Side-chain preferences of a nanobody directed at an HD domain-containing protein

The target is an HD domain-containing protein, from a family named for a conserved histidine and aspartate pair. Its site combines helical surfaces with neighbouring loops.

Target sequence: MTTNPHPHENLDLKPVLEAVLKDYELPLTGDHGIIHWARVLENGLLVGRHAGANLRVVSLFAVLHDSQRINECSDPAHGPRAALFAEGLQGQVFQLDAGELELLKTACRGHTHEKHHPDVTIQTCWDADRLDLGRVGITPHPNYLNTSHAKLKETILWADGRASMRFIPELIQKNWGIDVRRIRG

The binder is a 122-residue nanobody (VHH) with the starting sequence: EVQLVESGGGLVQPGGSLRLSCAASGFTFSSYVMSWVRQAPGKGLEWIGRIFTDGGTNYNPSLESLVTISRDNSKNTLYLQMNSLRAEDTATYYCARMELTPGGLPNYMGYWGQGTTVTVSS

Predicted starting complex, target first:
Amino acid sequence: MTTNPHPHENLDLKPVLEAVLKDYELPLTGDHGIIHWARVLENGLLVGRHAGANLRVVSLFAVLHDSQRINECSDPAHGPRAALFAEGLQGQVFQLDAGELELLKTACRGHTHEKHHPDVTIQTCWDADRLDLGRVGITPHPNYLNTSHAKLKETILWADGRASMRFIPELIQKNWGIDVRRIRG
Amino acid sequence: EVQLVESGGGLVQPGGSLRLSCAASGFTFSSYVMSWVRQAPGKGLEWIGRIFTDGGTNYNPSLESLVTISRDNSKNTLYLQMNSLRAEDTATYYCARMELTPGGLPNYMGYWGQGTTVTVSS
């Protein structure tokens, strides 16, 4: 029996972002834009390494879960749209096995309306997103988190501090090649 | 019963100013994040901004220079001040109370009023 030694943090998300941004019409640095996606990615990698989550799925969720929003207000169908968009990219922009693709689609589809899930990868996806609520003035609450690491006080304080201060992860420029300062002018 | 009632709409000339009000009842107003949203004829919903329980605000960047949201918790009233109005600001304006989704995420149109209509015309 062989195992795949490839670390999930080596997944190249740049082609996924290019596909997302082709038709993206909301402000790129808005409440649900690329800075949020980058913090969700960093939250998800931290939590997922401790929880043993599938980090390829967690990484793809971070950039895809809000990618199909059509407004910054109320958009109850954006999760299902993200799941369909992810399926359309399979085999074109990224390659997941069938189980991984189903995890990604389920995580996207349910991330707004489902509180908990038994799968550790989906748990990590949702925790990563919910840990970034500080960007809109809501302190993450353990009752809406799934994994034990995400529920730690120090994890919540760390993530909430970053979101509240609108911290801009360096990975946006270093890994994705996007300079958010130049988007604004 | 939760109620949100917008008022202060009407006809205004381009370049003018207008203040909209939203009277809230049936809930503890000071405990909720509140928003203003608008819908121009034949268009989708456009978020204007939100005001947090501590009075902090977050605006749609395309409107930030033209609008100010405030609240008076002692009167259970939310306000929208609009300046330098243009024809494209013609819309029905709604106030909304944020609800949390079952997943704990914000739904900024969780409960919303009937709206008040602003027409900007010379």

Numbering runs sequentially along each chain and follows no antibody scheme. Initially, the binder's CDR3 loop lies against the target's helical His111, Thr112, His113, Arg130 and Leu133 and its loop residues Cys73, Ser74 and Ile138, while CDR2 meets target Asp31, Val136 and Gly137. All structures and binding outcomes here are computational predictions, not measurements. Each candidate is made from, and compared with, the current lead, the best design up to that point.

1. The binder receives Leu100Phe in CDR3, and the predicted outcome is a decline in binding. Leu100 only grazes target Ile138 and Tyr144, and the mutant cannot be placed reliably. A rigid ring may fit here less readily than leucine, although such light contacts do not establish the cause. The starting design remains the lead.

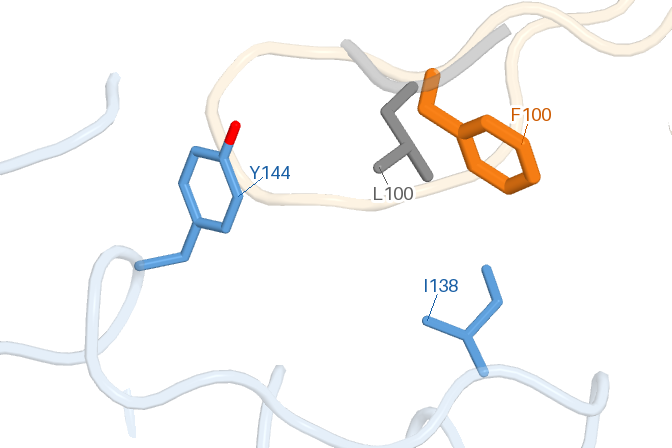
Leu100Phe beside target Ile138 and Tyr144, with the old side chain in gray, the new in orange and target residues in blue. Only one of the repeated predictions is pictured each time, with dashes for its possible hydrogen bonds; only those that persist from model to model count as bonds in the text.

2. Pro102Tyr is a large loss for predicted binding. Pro102 rests against target His113, whereas the tyrosine variant has no well-defined position on the target. Proline restricts the backbone, so its replacement may loosen the CDR3 turn as well as add bulk. The lead keeps proline.

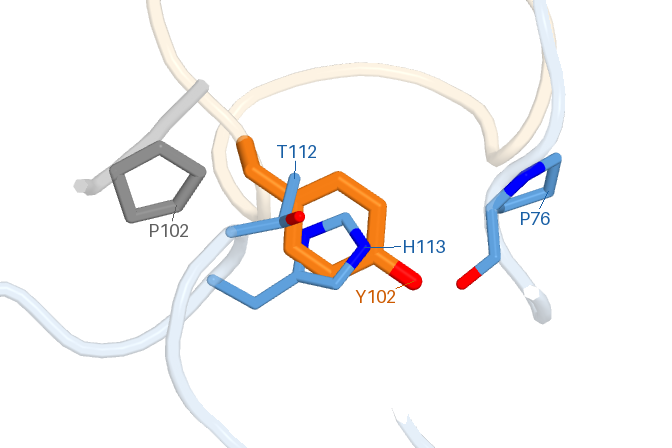
Pro102Tyr, overlaid on the earlier pose, with target Pro76, Thr112 and His113.

3. Thr101Gln is classed as strongly affinity-reducing in the model and is set aside. Binder Thr101 lies against target Thr112 and hydrogen-bonds to its backbone. No dependable complex emerges with glutamine, which can also form hydrogen bonds but probably carries its polar group too far out.

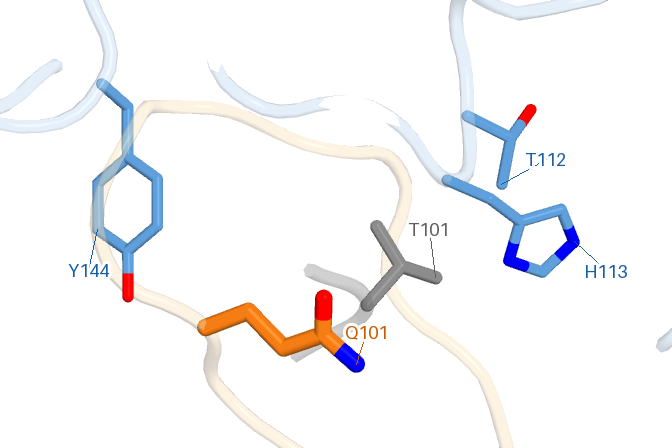
Thr101Gln, overlaid on the earlier pose, with target Thr112, His113 and Tyr144.

4. Gly104Gln is introduced, and the computed outcome is a steep decline in binding. Gly104 makes only glancing contact with target Leu133 and Tyr144, and the mutant's placement is uncertain. Glycine may matter for its small size or backbone freedom, and it stays.

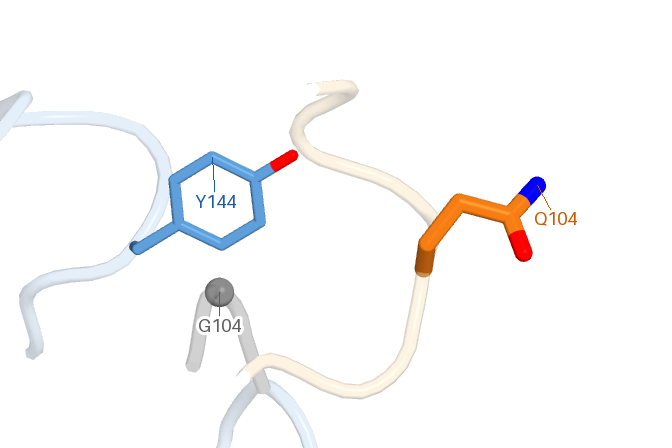
Gly104Gln, overlaid on the earlier pose, with target Tyr144.

5. Thr101Ser is a loss for modelled binding and is not retained. Serine keeps a hydroxyl that could bond to the backbone of target Thr112, yet the variant settles into no reliable arrangement. This suggests that threonine's methyl group contributes, either by packing or by orienting the hydroxyl.

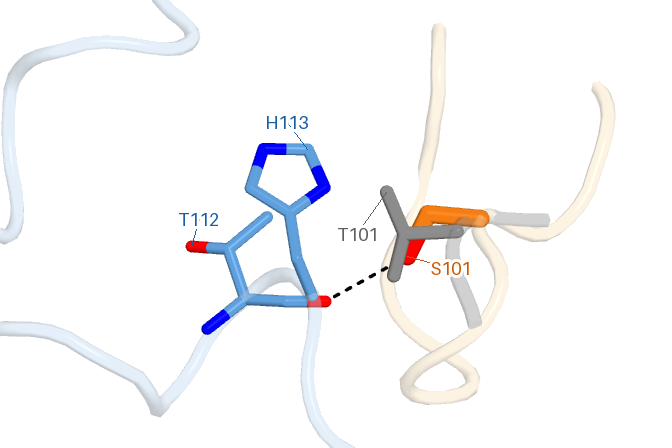
Thr101Ser beside target Thr112 and His113.

6. The prediction for Met109Tyr is affinity-reducing. Binder Met109 lies against the target loop at Cys73 and Ser74, while the tyrosine's contacts cannot be assigned with confidence. A flexible thioether chain may follow this surface better than a broad ring. The current lead is unchanged.

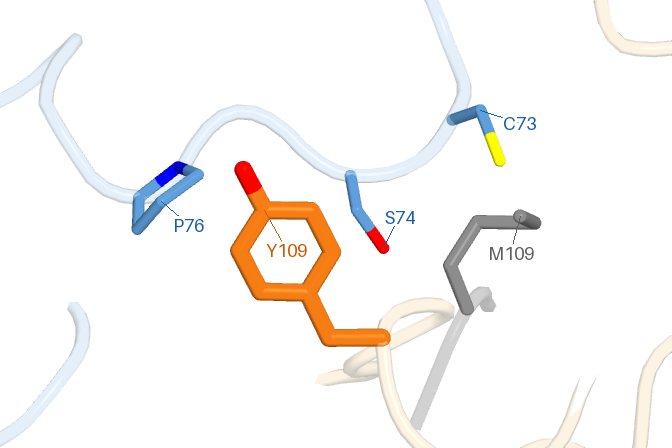
Met109Tyr beside target Cys73, Ser74 and Pro76.

7. The binder receives Gly104Ala, and predicted binding declines sharply. Glycine's faint contact with target Leu133 and Tyr144 gives way to an unresolved interface. Since even a methyl group is poorly tolerated, the loop probably needs either very close clearance or backbone angles that favor glycine, which is again kept.

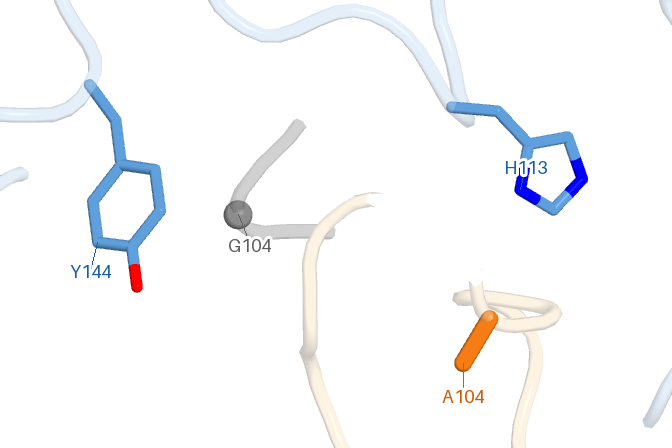
Gly104Ala, overlaid on the earlier pose, with target His113 and Tyr144.

8. Thr101Ile is a large loss for computed binding and is discarded. Isoleucine preserves threonine's branching but lacks a hydroxyl for the backbone of target Thr112, and no trustworthy pose results. Together with glutamine and serine, it suggests that this position needs both a short polar reach and a branched shape.

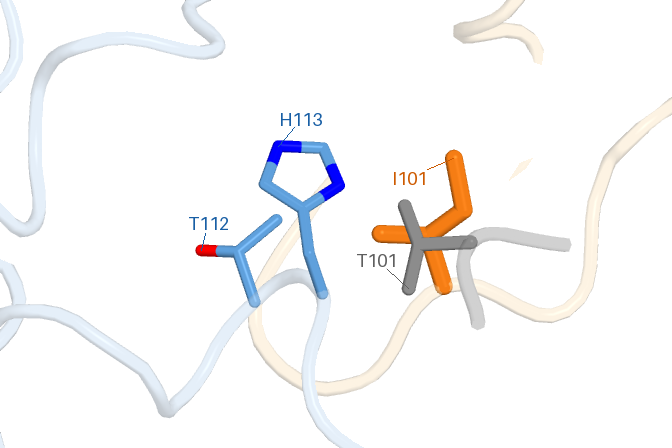
Thr101Ile beside target Thr112 and His113.

9. Leu105Ser is classed as strongly affinity-enhancing in the model and becomes the current lead. Leucine sits against target His111, Thr112 and Leu133; serine keeps the Thr112 contact and hydrogen-bonds to the His111 backbone. A small hydroxyl plausibly suits this accessible backbone better than a bulky hydrocarbon.

   Contacts also shift elsewhere and may share in the gain. Binder Leu100 now meets target Leu133 and binder Tyr108 meets target His32, while binder Pro102 and Pro106 part from target His113 and Ile138, respectively.

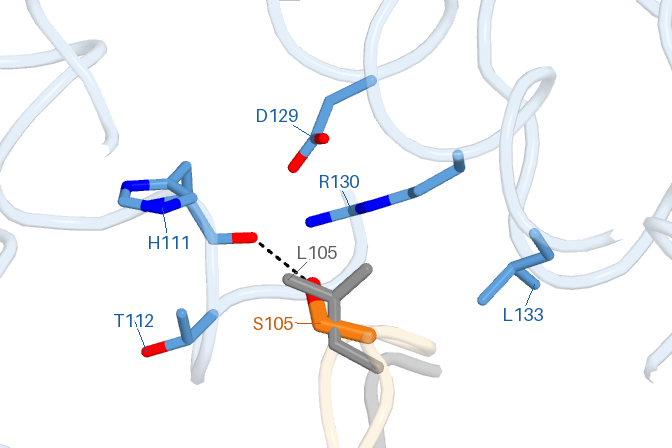
Leu105Ser among target His111, Thr112, Asp129, Arg130 and Leu133.

10. Tyr108Arg is introduced, and the expected outcome is a steep decline in binding. In the current lead, Tyr108 hydrogen-bonds to target Asp31 and lies against it and target His32, Glu72, Cys73 and Val136. Arginine yields no credible complex despite the acidic neighbours. Its long cationic chain may be unwelcome where binder Arg50 already pairs with Asp31. The mutation is dropped.

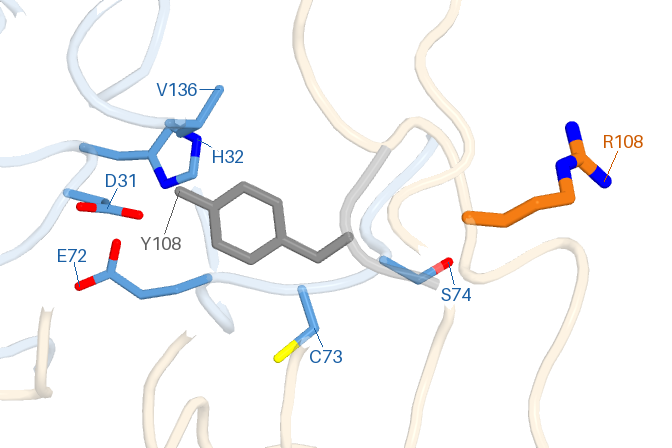
Tyr108Arg, overlaid on the earlier pose, with target Asp31, His32, Glu72, Cys73, Ser74 and Val136.

11. Pro106Tyr is a large loss for predicted binding. Pro106 sits on the hydrophobic target residues Leu133 and Val136, and the mutant cannot be positioned with any certainty. The compact ring probably provides both a close fit and a backbone constraint that tyrosine lacks. Proline is retained.

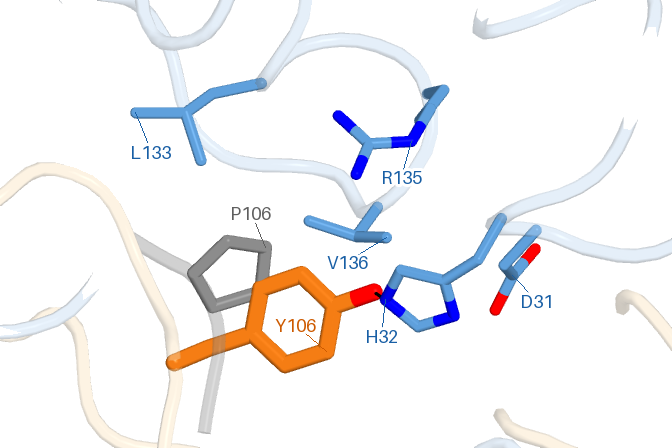
Pro106Tyr among target Asp31, His32, Leu133, Arg135 and Val136.

12. The prediction for Gly104Trp is strongly affinity-reducing, so the lead stands. Gly104 now skims target Thr112, Arg130, Leu133 and Tyr144, but tryptophan gives no well-supported binding mode. Small, polar and aromatic replacements all fare badly, which points to a need for glycine itself.

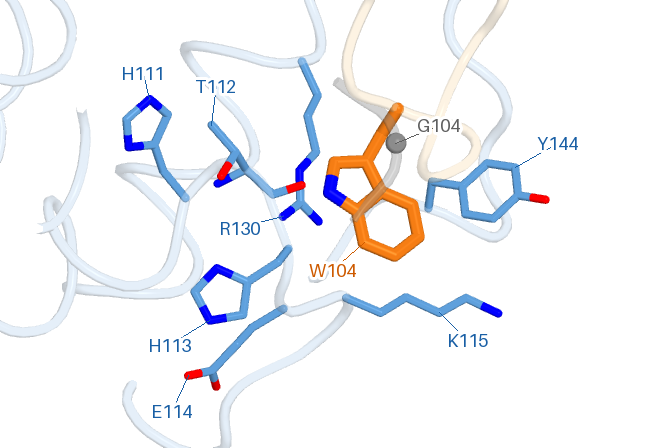
Gly104Trp near target His111 through Lys115, Arg130 and Tyr144.

13. The binder receives Tyr108Glu, and the computed outcome is an improvement in binding. Tyrosine's hydrogen bond to target Asp31 and most of its packing disappear. Glu108 stays against target Cys73 and forms a main-chain hydrogen bond with its backbone, while binder Pro102 regains contact with target His113.

    Because the new bond does not use the carboxylate, the benefit may come from how the loop settles. The contacts do not explain why glutamate permits this and arginine apparently does not. This candidate becomes the current lead.

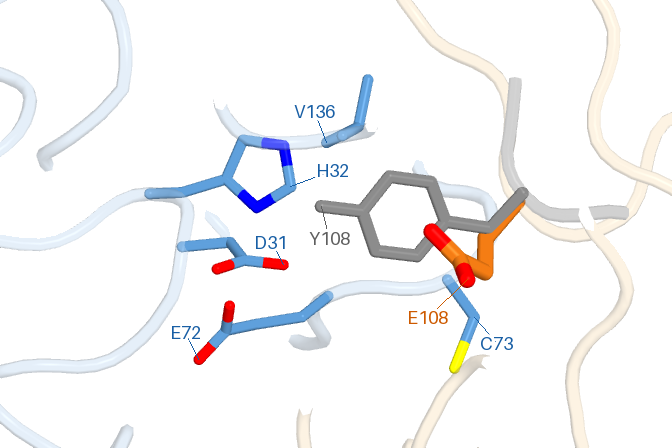
Tyr108Glu among target Asp31, His32, Glu72, Cys73 and Val136.

14. Met109Phe is a large loss for modelled binding. Methionine touches target Cys73, whereas phenylalanine finds no lasting partner. Binder Pro102 gains target Lys115, but binder Leu100 leaves target Leu133, and binder Ser105 loses its hold on target His111 and Thr112. The ring seems to disturb the seating of CDR3 more widely, consistent with tyrosine's poor showing here. Methionine stays.

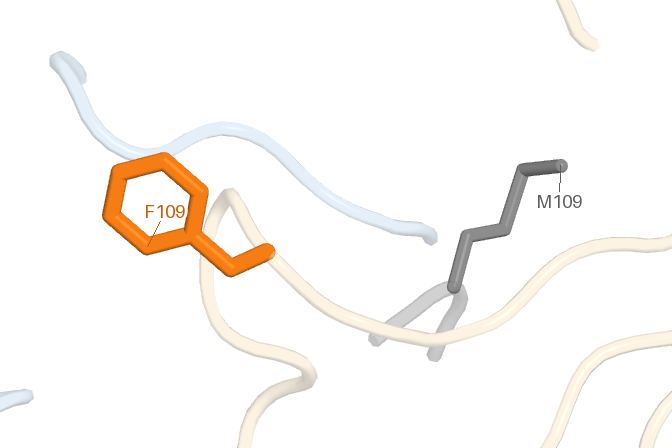
Met109Phe, with the old binder overlaid on the new pose and no target residue close enough to draw.

15. Asn58Arg, in CDR2, is classed as affinity-enhancing in the model and is carried forward. Asn58, initially bonded to target Asp31, hydrogen-bonds to target Arg166 in the current lead. Arginine forms a salt bridge with Asp31, bonds to the backbone of target Thr29 and lies against Asp31 and Arg166. Its reach and charge pairing appear to outweigh repulsion from the nearby Arg166.

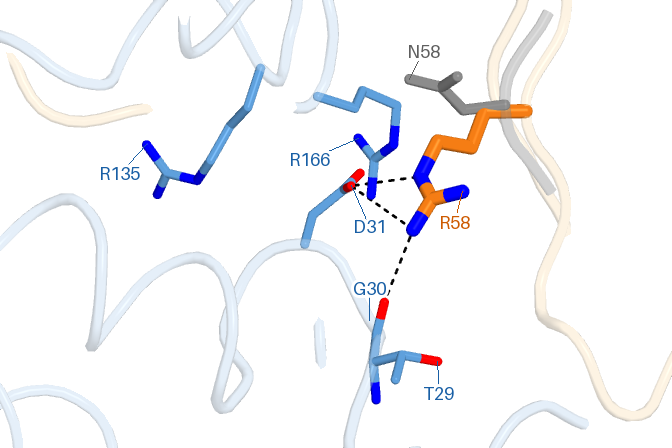
Asn58Arg among target Thr29, Gly30, Asp31, Arg135 and Arg166.

The best design of the series combines Leu105Ser, Tyr108Glu and Asn58Arg. It ranks far above the start in predicted binding, and its interface is modelled with confidence.

Final sequence: EVQLVESGGGLVQPGGSLRLSCAASGFTFSSYVMSWVRQAPGKGLEWIGRIFTDGGTRYNPSLESLVTISRDNSKNTLYLQMNSLRAEDTATYYCARMELTPGGSPNEMGYWGQGTTVTVSS

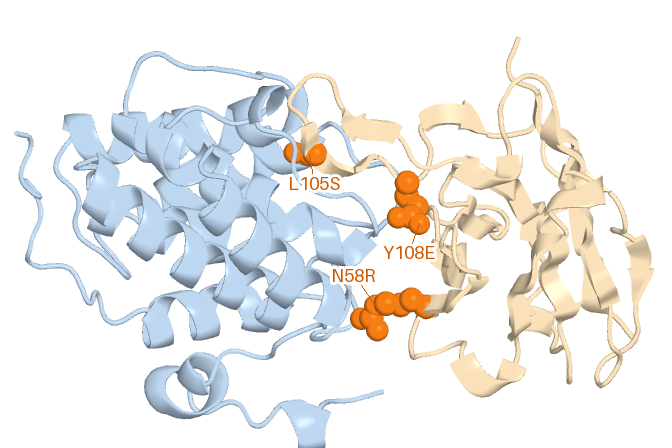
The final complex, with the target in pale blue, the binder in pale orange and side chains that differ from the start as orange spheres.

The predictions favor a binder whose CDR3 hydrogen-bonds to the target's backbone through compact residues: Thr101 and Gly103 to target Thr112, and Ser105 to target His111. Within this loop they prefer proline at 102 and 106 and glycine at 104, probably to preserve its shape. Nonaromatic, hydrophobic Met98, Leu100 and Pro106 cover the target patch of Leu133, Val136, Ile138 and Tyr144.

At the target's Cys73 loop, the favored binder residues are glutamate at 108 and flexible methionine at 109, accompanied by framework Val37, Leu45 and Trp47. Target Asp31 is met by positive charge from binder Arg50 and Arg58, while binder Phe52 covers target Val136 and Gly137. The roles of the framework residues and of positions 50, 52, 98 and 103 rest on modelled contacts alone.

The predictions disfavor the aromatic replacements tried at binder positions 100, 102, 106 and 109, arginine at 108, and every tested substitute for Thr101 or Gly104. Added bulk is favored only at 58, where the longer side chain reaches a complementary charge.